The target was a DRTGG domain protein from Bacteria candidate phyla.

Target sequence: MNKFTVETVKNLIPCKECYVVEPERCVSSICASDLMSEVLIIAQKDGIIVTNLLNIQTIRTAEMVEASAIVFVRGKKPTKEMVELAKKSGISIYVTDKGMFETCGMLYEKGLSMLI

Starting nanobody, numbered sequentially along the chain: QVQLQESGGGLVQAGGSLRLSCAASGRTLDNYILGWFRQAPGTEREFVAAIVWSIGKTYYADSVKGRFTISIDKAKNTVYLQMNSLKPEDTAVYYCAAWGDGMNGEIIDYWGQGTQVTVSS

Predicted structure:
């Protein structure tokens, strides 16, 4: 079984670190969605959320599901307010220039998937 | 469009209990998350509890776990916050909120006017 942590996400996809916290925290699954209602239903603890949803409520949703990290796709950069909330919530933020499909494909190839 | 109205706030002694209600009207809530936030003077509004309307899955801030319970009554279109073992630090204006996916993949949120909860020692 592959072991992934917040620290290793940068090695899994081409990305920028907007904020990294708890580098040893586990990253065991992904949830890729542009629907916050879907994220709340299917995301798992210690997962990565991959999304276009650049919104403060995306960070709150990630906190609720106890995600380890969020990856914003297509080069979307979080606001300062979003980063501050992520700091308080213990959630790391990455940004990639890649689109949703390519990002998910890279993560899947590296061994991350939905844990059913 | 969703409209939210809180009730049930008031003054209570430490160790006591209160139940907040939030009546929602306007639209079906099937794809919405309902929740409670609170704000004490001089602080930022903080998350308290949330429930996914469709499936009843609940989430709590660490500071209230084991003391507060969020629930819904779908027939009344109402979300509740049962607050037990209240502490002075729970003193705040409590806001009901609903948020969900908008028509164009955006997040839409709605907020109530707030209800004051004061916990005396």
């Amino acid at each position: 079984m592959n072991k992934f942590t917040v620290e290793t996400v940068k090695n899994l996809i081409p990305c920028k670190e907007c904020y990294v916290v708890e580098p040893e925290r586990c990253v065991s699954s992904i949830c890729a969605s542009d629907l916050m209602s879907e994220v709340l239903i299917i995301a798992q603890k210690d997962g990565i959320i991959v999304t276009n949803l650049l919104n403060i409520q995306t960070i709150r949703t990630a906190e609720m599901v106890e995600a380890s990290a969020i990856v914003f796709v297509r080069g979307k950069k979080p606001t300062k307010e979003m980063v501050e909330l992520a700091k308080k919530s213990g959630i790391s933020i990455y940004v990639t220039d890649k689109g949703m499909f390519e990002t998910c494909g890279m993560l899947y190839e590296k061994g991350l998937s939905m844990l059913i | 469009q969703v409209q939210l109205q809180e009730s049930g706030g008031g003054l209570v002694q430490a160790g006591g209990s209160l139940r907040l209600s939030c009546a929602a009207s306007g639209r079906t809530l099937d794809n919405y998350i309902l929740g409670w936030f609170r704000q004490a003077p001089g602080t930022e509004r903080e998350f308290v509890a949330a429930i996914v309307w469709s499936i009843g899955k609940t989430y709590y801030a660490d500071s209230v776990k084991g003391r507060f319970t969020i629930s819904i009554d779908k027939a009344k279109n109402t979300v509740y916050l049962q607050m037990n073992s209240l502490k002075p630090e729970d003193t705040a204006v409590y806001y009901c909120a609903a948020w969900g996916d908008g028509m164009n993949g955006e997040i839409i949120d709605y907020w109530g006017q707030g209800t004051q909860v004061t916990v005396s020692s």

All structures and changes in binding described here were computed, not measured.

We began with G105M, in the binder's CDR3, where the glycine only grazed target L53. For binding, the edit was predicted to be detrimental, and the starting design remained the parent sequence. No reliable pose emerged, so contacts could not explain why.

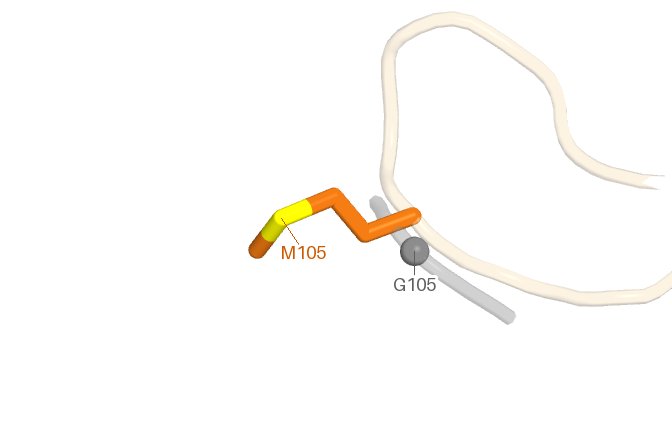
G105M, with the old side chain gray and the new one orange; target residues, blue in these close-ups, are too distant to be drawn here. Dashes in these pictures mark polar contacts in a single prediction; the text follows the consensus of the predictions, so the two can differ.

Next came Y59F, in CDR2. The tyrosine lay against target L40, M64 and V65 and hydrogen-bonded to the L40 backbone. Binding-wise, the variant was predicted to be essentially unchanged, and we kept the parent sequence. Phenylalanine retained the packing without the hydrogen bond, suggesting that the hydroxyl was dispensable.

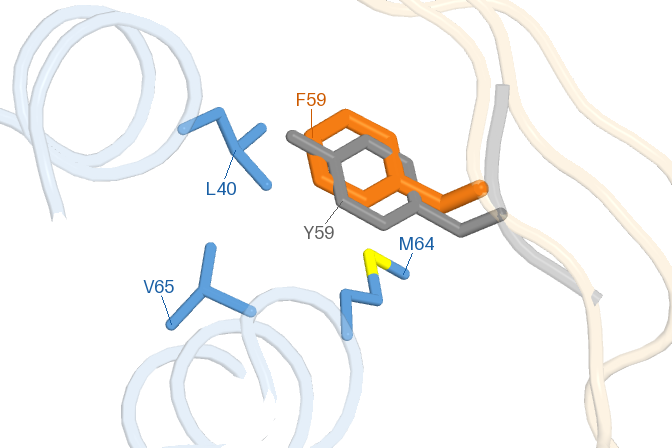
Y59F with target L40, M64 and V65.

Y59V replaced that same ring, on the same three target residues, with a small branched side chain. Modelled binding after the edit was about the same, so it was not adopted. Valine touched target E63 and M64, and contacts elsewhere were reshuffled, perhaps compensating for the missing ring.

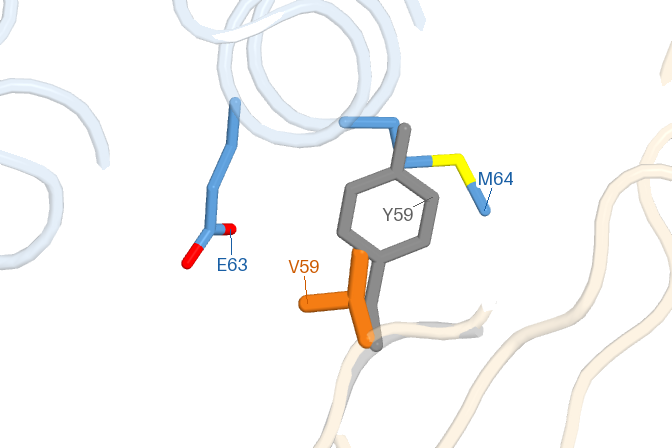
Y59V with target E63 and M64.

D109H changed a CDR3 aspartate that hydrogen-bonded to target Q57. For this variant, the interface was predicted to bind worse, and the parent sequence stayed. There was no trustworthy pose, but histidine may have been a poor substitute for a carboxylate accepting that bond.

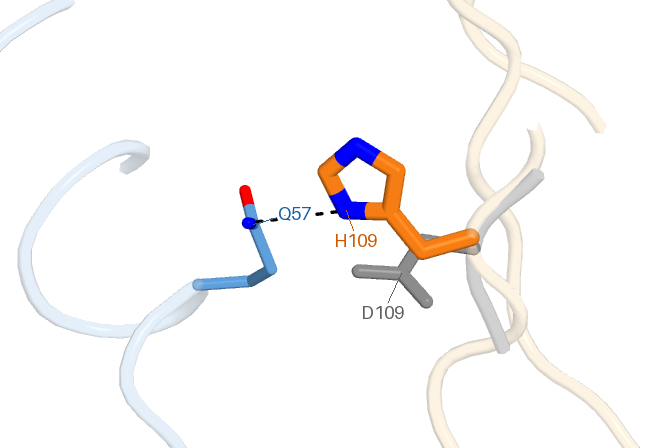
D109H with target Q57.

The next candidate was G100R+D109E, both in CDR3. The glycine brushed target M36, while the aspartate had its bond to target Q57. The pair was predicted to be beneficial and became the parent sequence. R100 found no stable partner, and E109 only skimmed target Q57 and R60. Elsewhere, binder K65 gained a salt bridge to target E66, and binder I33 reached target S37, while binder V52 loosened from target L40. The benefit may have been indirect, and neither edit could be credited alone.

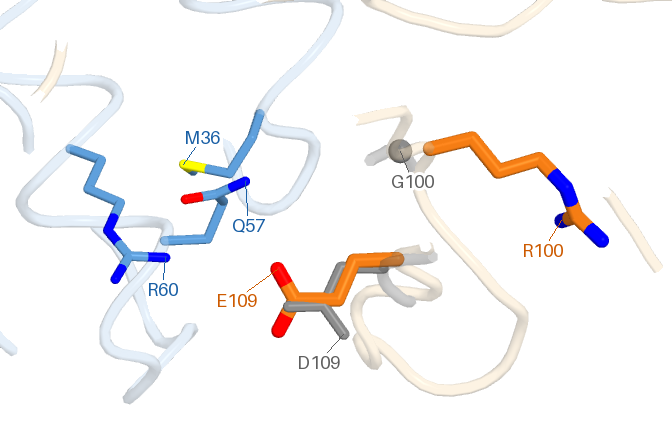
G100R+D109E with target M36, Q57 and R60.

I55V shortened a CDR2 isoleucine that rested on target I41. The variant's predicted binding was practically unchanged, and we left the edit behind. Valine made no lasting target contact, so that hydrophobic touch probably contributed little.

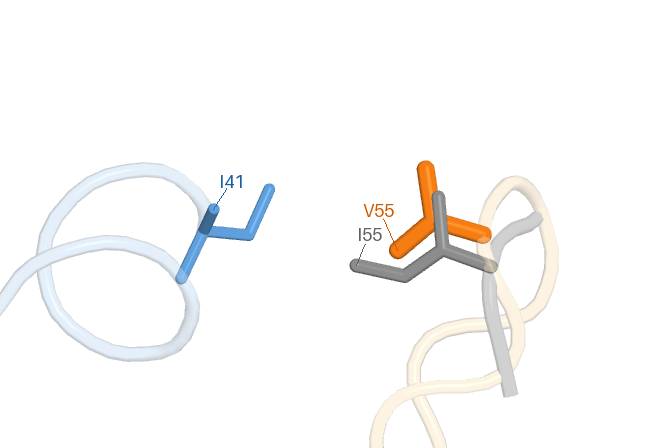
I55V with target I41.

W99S removed a large CDR3 ring that, in the current parent sequence, sat against target M64. Computed binding afterward was much weaker, and the edit was dropped. No dependable pose was found. A small polar serine presumably could not cover the target's exposed hydrophobic surface.

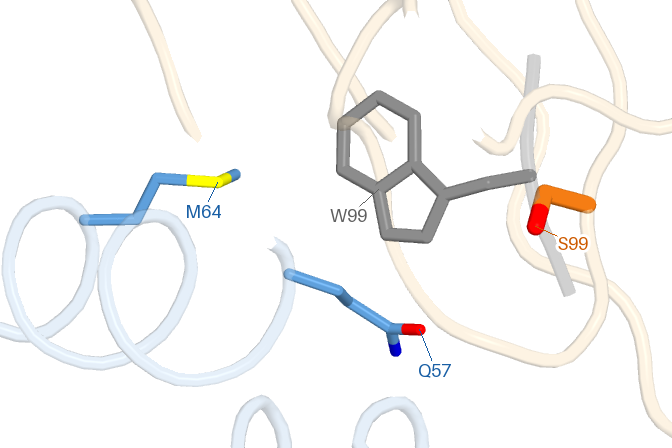
W99S with target Q57 and M64.

K57M altered a CDR2 lysine that hydrogen-bonded to the backbone of target I41. The interface was predicted to bind far worse, so lysine stayed. The pose was uncertain, but methionine has a similar reach without the charged amino group, which suggested that the polar tip mattered.

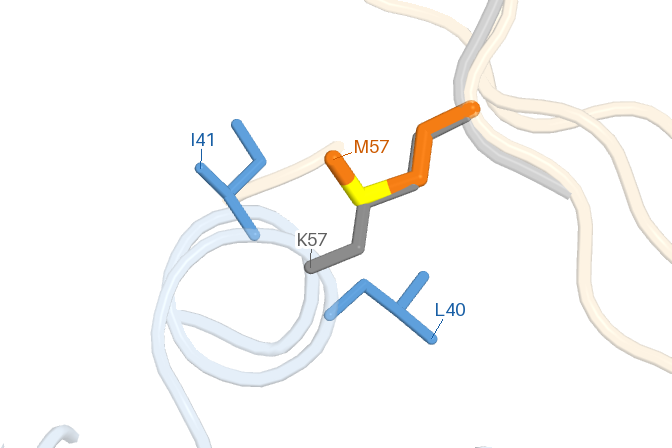
K57M with target L40 and I41.

I107Q changed a CDR3 isoleucine nestled against target M36, L53 and Q57. For binding, the edit was predicted to be strongly detrimental, and it was set aside. The model settled on no convincing pose. An amide beside the target's methionine and leucine would plausibly sacrifice hydrophobic packing.

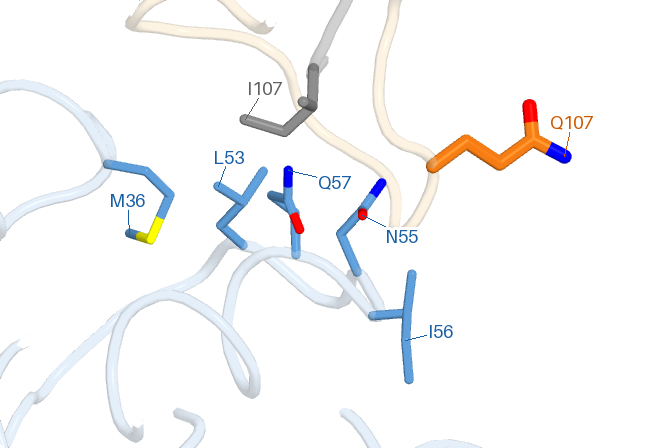
I107Q with target M36, L53, N55, I56 and Q57.

We then revisited Y59F, now on the G100R+D109E background. Here the tyrosine touched target L40 and M64 and still bonded to the L40 backbone. Binding-wise, this candidate was predicted to be improved, and it became the parent sequence. Phenylalanine gave up the hydrogen bond but added target V65, while binder I107 lost target L53. Tyrosine had already reached V65 in the starting design, which might explain why the same edit had been neutral there.

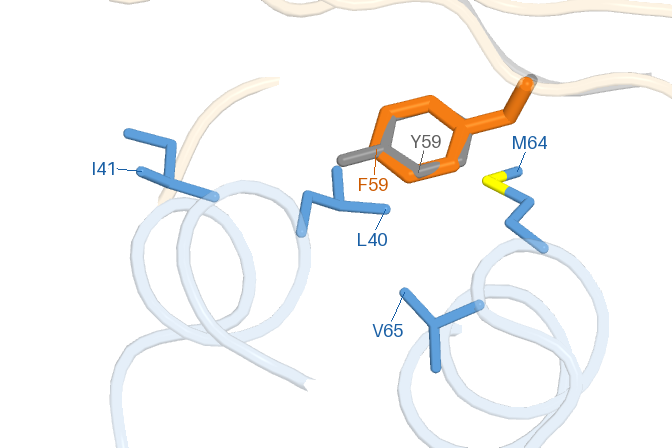
Y59F with target L40, I41, M64 and V65.

V52M lengthened a CDR2 valine that by now scarcely reached target L40. Predicted binding after the edit was stronger, and we carried it forward. Methionine lay across target S37, L40 and I41, although binder I33 lost its contact with S37. The longer, flexible side chain seemed to fill space along this largely hydrophobic stretch of helix.

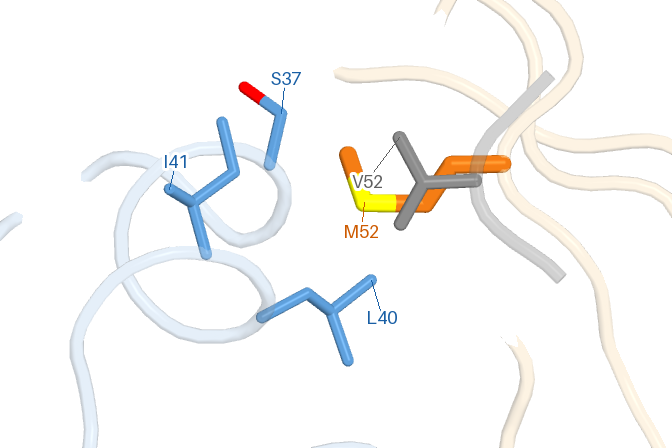
V52M with target S37, L40 and I41.

A50S added a hydroxyl to a CDR2 alanine in light contact with target M64. For this variant, the interface was computed to bind much worse, and the parent sequence stood. Without a credible pose the cause was unclear, though burying a polar group beside methionine could have been costly.

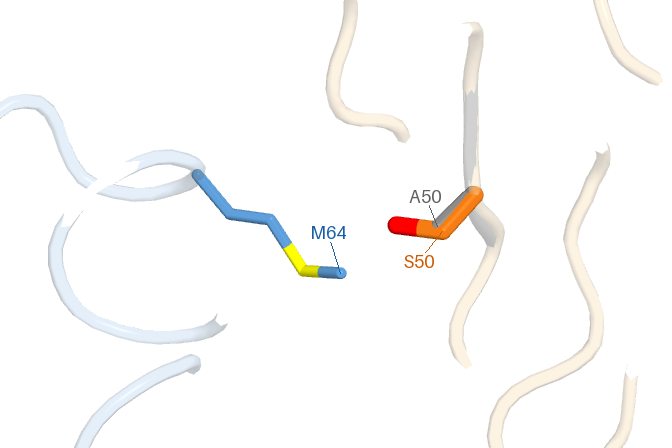
A50S with target M64.

F59I exchanged the CDR2 ring, then resting on target L40 and M64, for a branched aliphatic side chain. The edit was predicted to be highly detrimental, so phenylalanine remained. No reliable pose offered an explanation. Since valine had been tolerated in the starting design, any need for a ring apparently depended on the surrounding sequence.

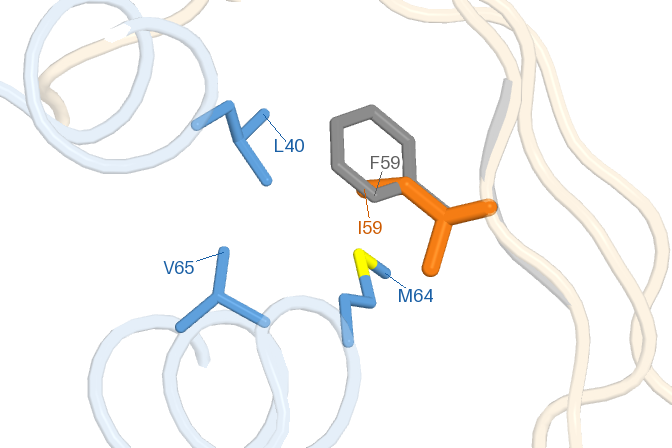
F59I with target L40, M64 and V65.

D101Y+G105F put two aromatic residues into CDR3. The aspartate touched target L35 and M36 and hydrogen-bonded to the M36 and S37 backbone and the S37 side chain; the glycine grazed target L53. Predicted binding was severely impaired, and neither edit was kept. Y101 merely leaned on S37, F105 had no consistent partner, and binder K65 came near the like-charged target K45. Losing the aspartate's hydrogen bonds was a likely cause, but the pairing left individual effects unresolved.

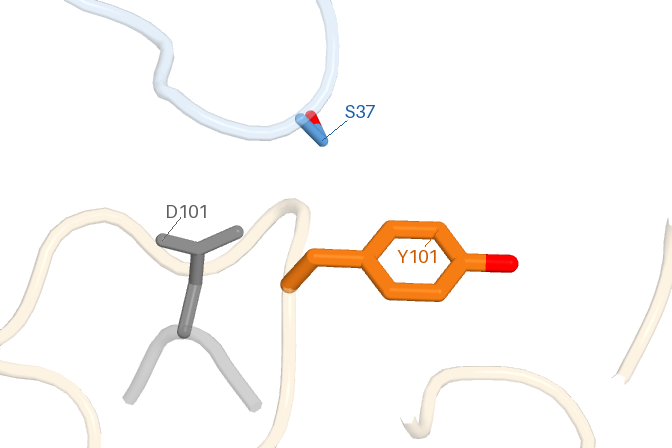
D101Y with target S37.

G105D placed a charge at that same glycine, on the fringe of target L53. Modelled binding was about the same, and the parent sequence was retained. Aspartate contacted L53 and formed a salt bridge with target K76, but also approached the negative target D34, so attraction and repulsion may have cancelled. Binder A50 also gained packing on target M64.

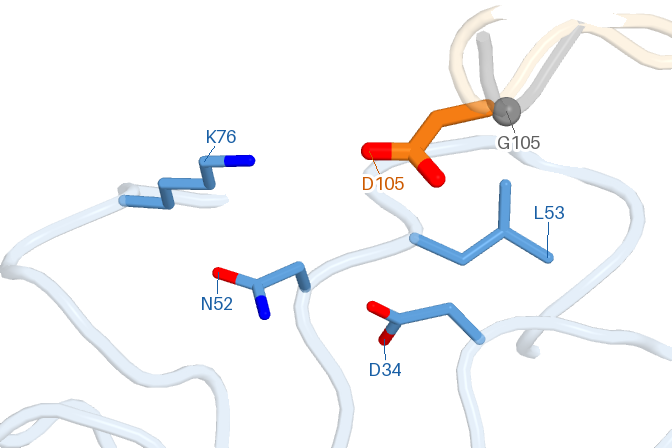
G105D with target D34, N52, L53 and K76.

W99L replaced the CDR3 tryptophan lying on target M64 with a smaller hydrophobic residue. The interface was predicted to bind better, and this candidate became the parent sequence. Leucine packed against target M36, while binder A50 settled against M64. Taken with the serine result, this suggested that the position needed nonpolar bulk, but not a large ring.

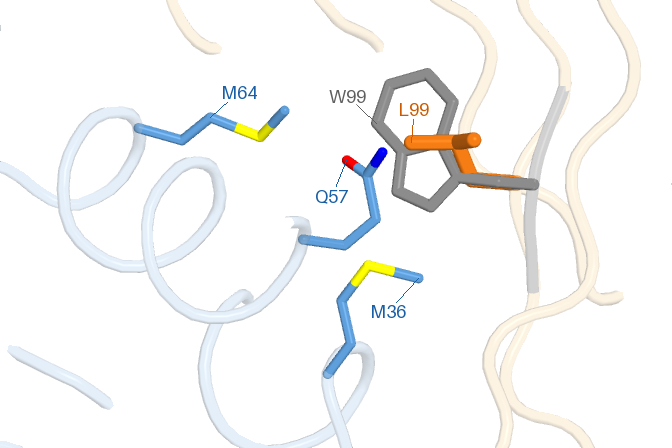
W99L with target M36, Q57 and M64.

The best design overall was therefore V52M+Y59F+W99L+G100R+D109E. It was predicted to bind far better than the starting nanobody, with a confidently modelled interface.

Its sequence: QVQLQESGGGLVQAGGSLRLSCAASGRTLDNYILGWFRQAPGTEREFVAAIMWSIGKTFYADSVKGRFTISIDKAKNTVYLQMNSLKPEDTAVYYCAALRDGMNGEIIEYWGQGTQVTVSS

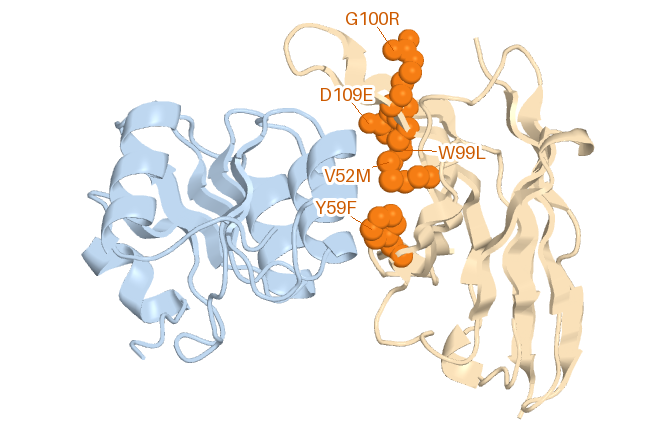
The final complex, with the target pale blue, the binder pale orange and side chains differing from the start as orange spheres.

So what did this target want? The predictions favored nonpolar cover for its M36, L40, I41 and M64. On the binder, that meant a long, flexible methionine at 52, a small alanine at 50, phenylalanine at 59 in the later background, and aliphatic side chains at 99 and 107. Binder I33, F37 and F47 added packing, though they were never varied.

Around that core, the models favored well-placed polar groups: binder K57 bonding to the target's L40 and I41 backbone, D101 bonding at target M36 and S37, and an acidic residue at 109 facing target Q57. Binder K65 paired with target E66, while shortening binder 55 or making 105 acidic offered no advantage.

The predictions argued against polar replacements at binder 50, 99 and 107, against methionine at 57 or 105, against histidine at 109, and against aromatics at 101 and 105 together. They also favored retesting an edit once the parent sequence had changed, as position 59 showed.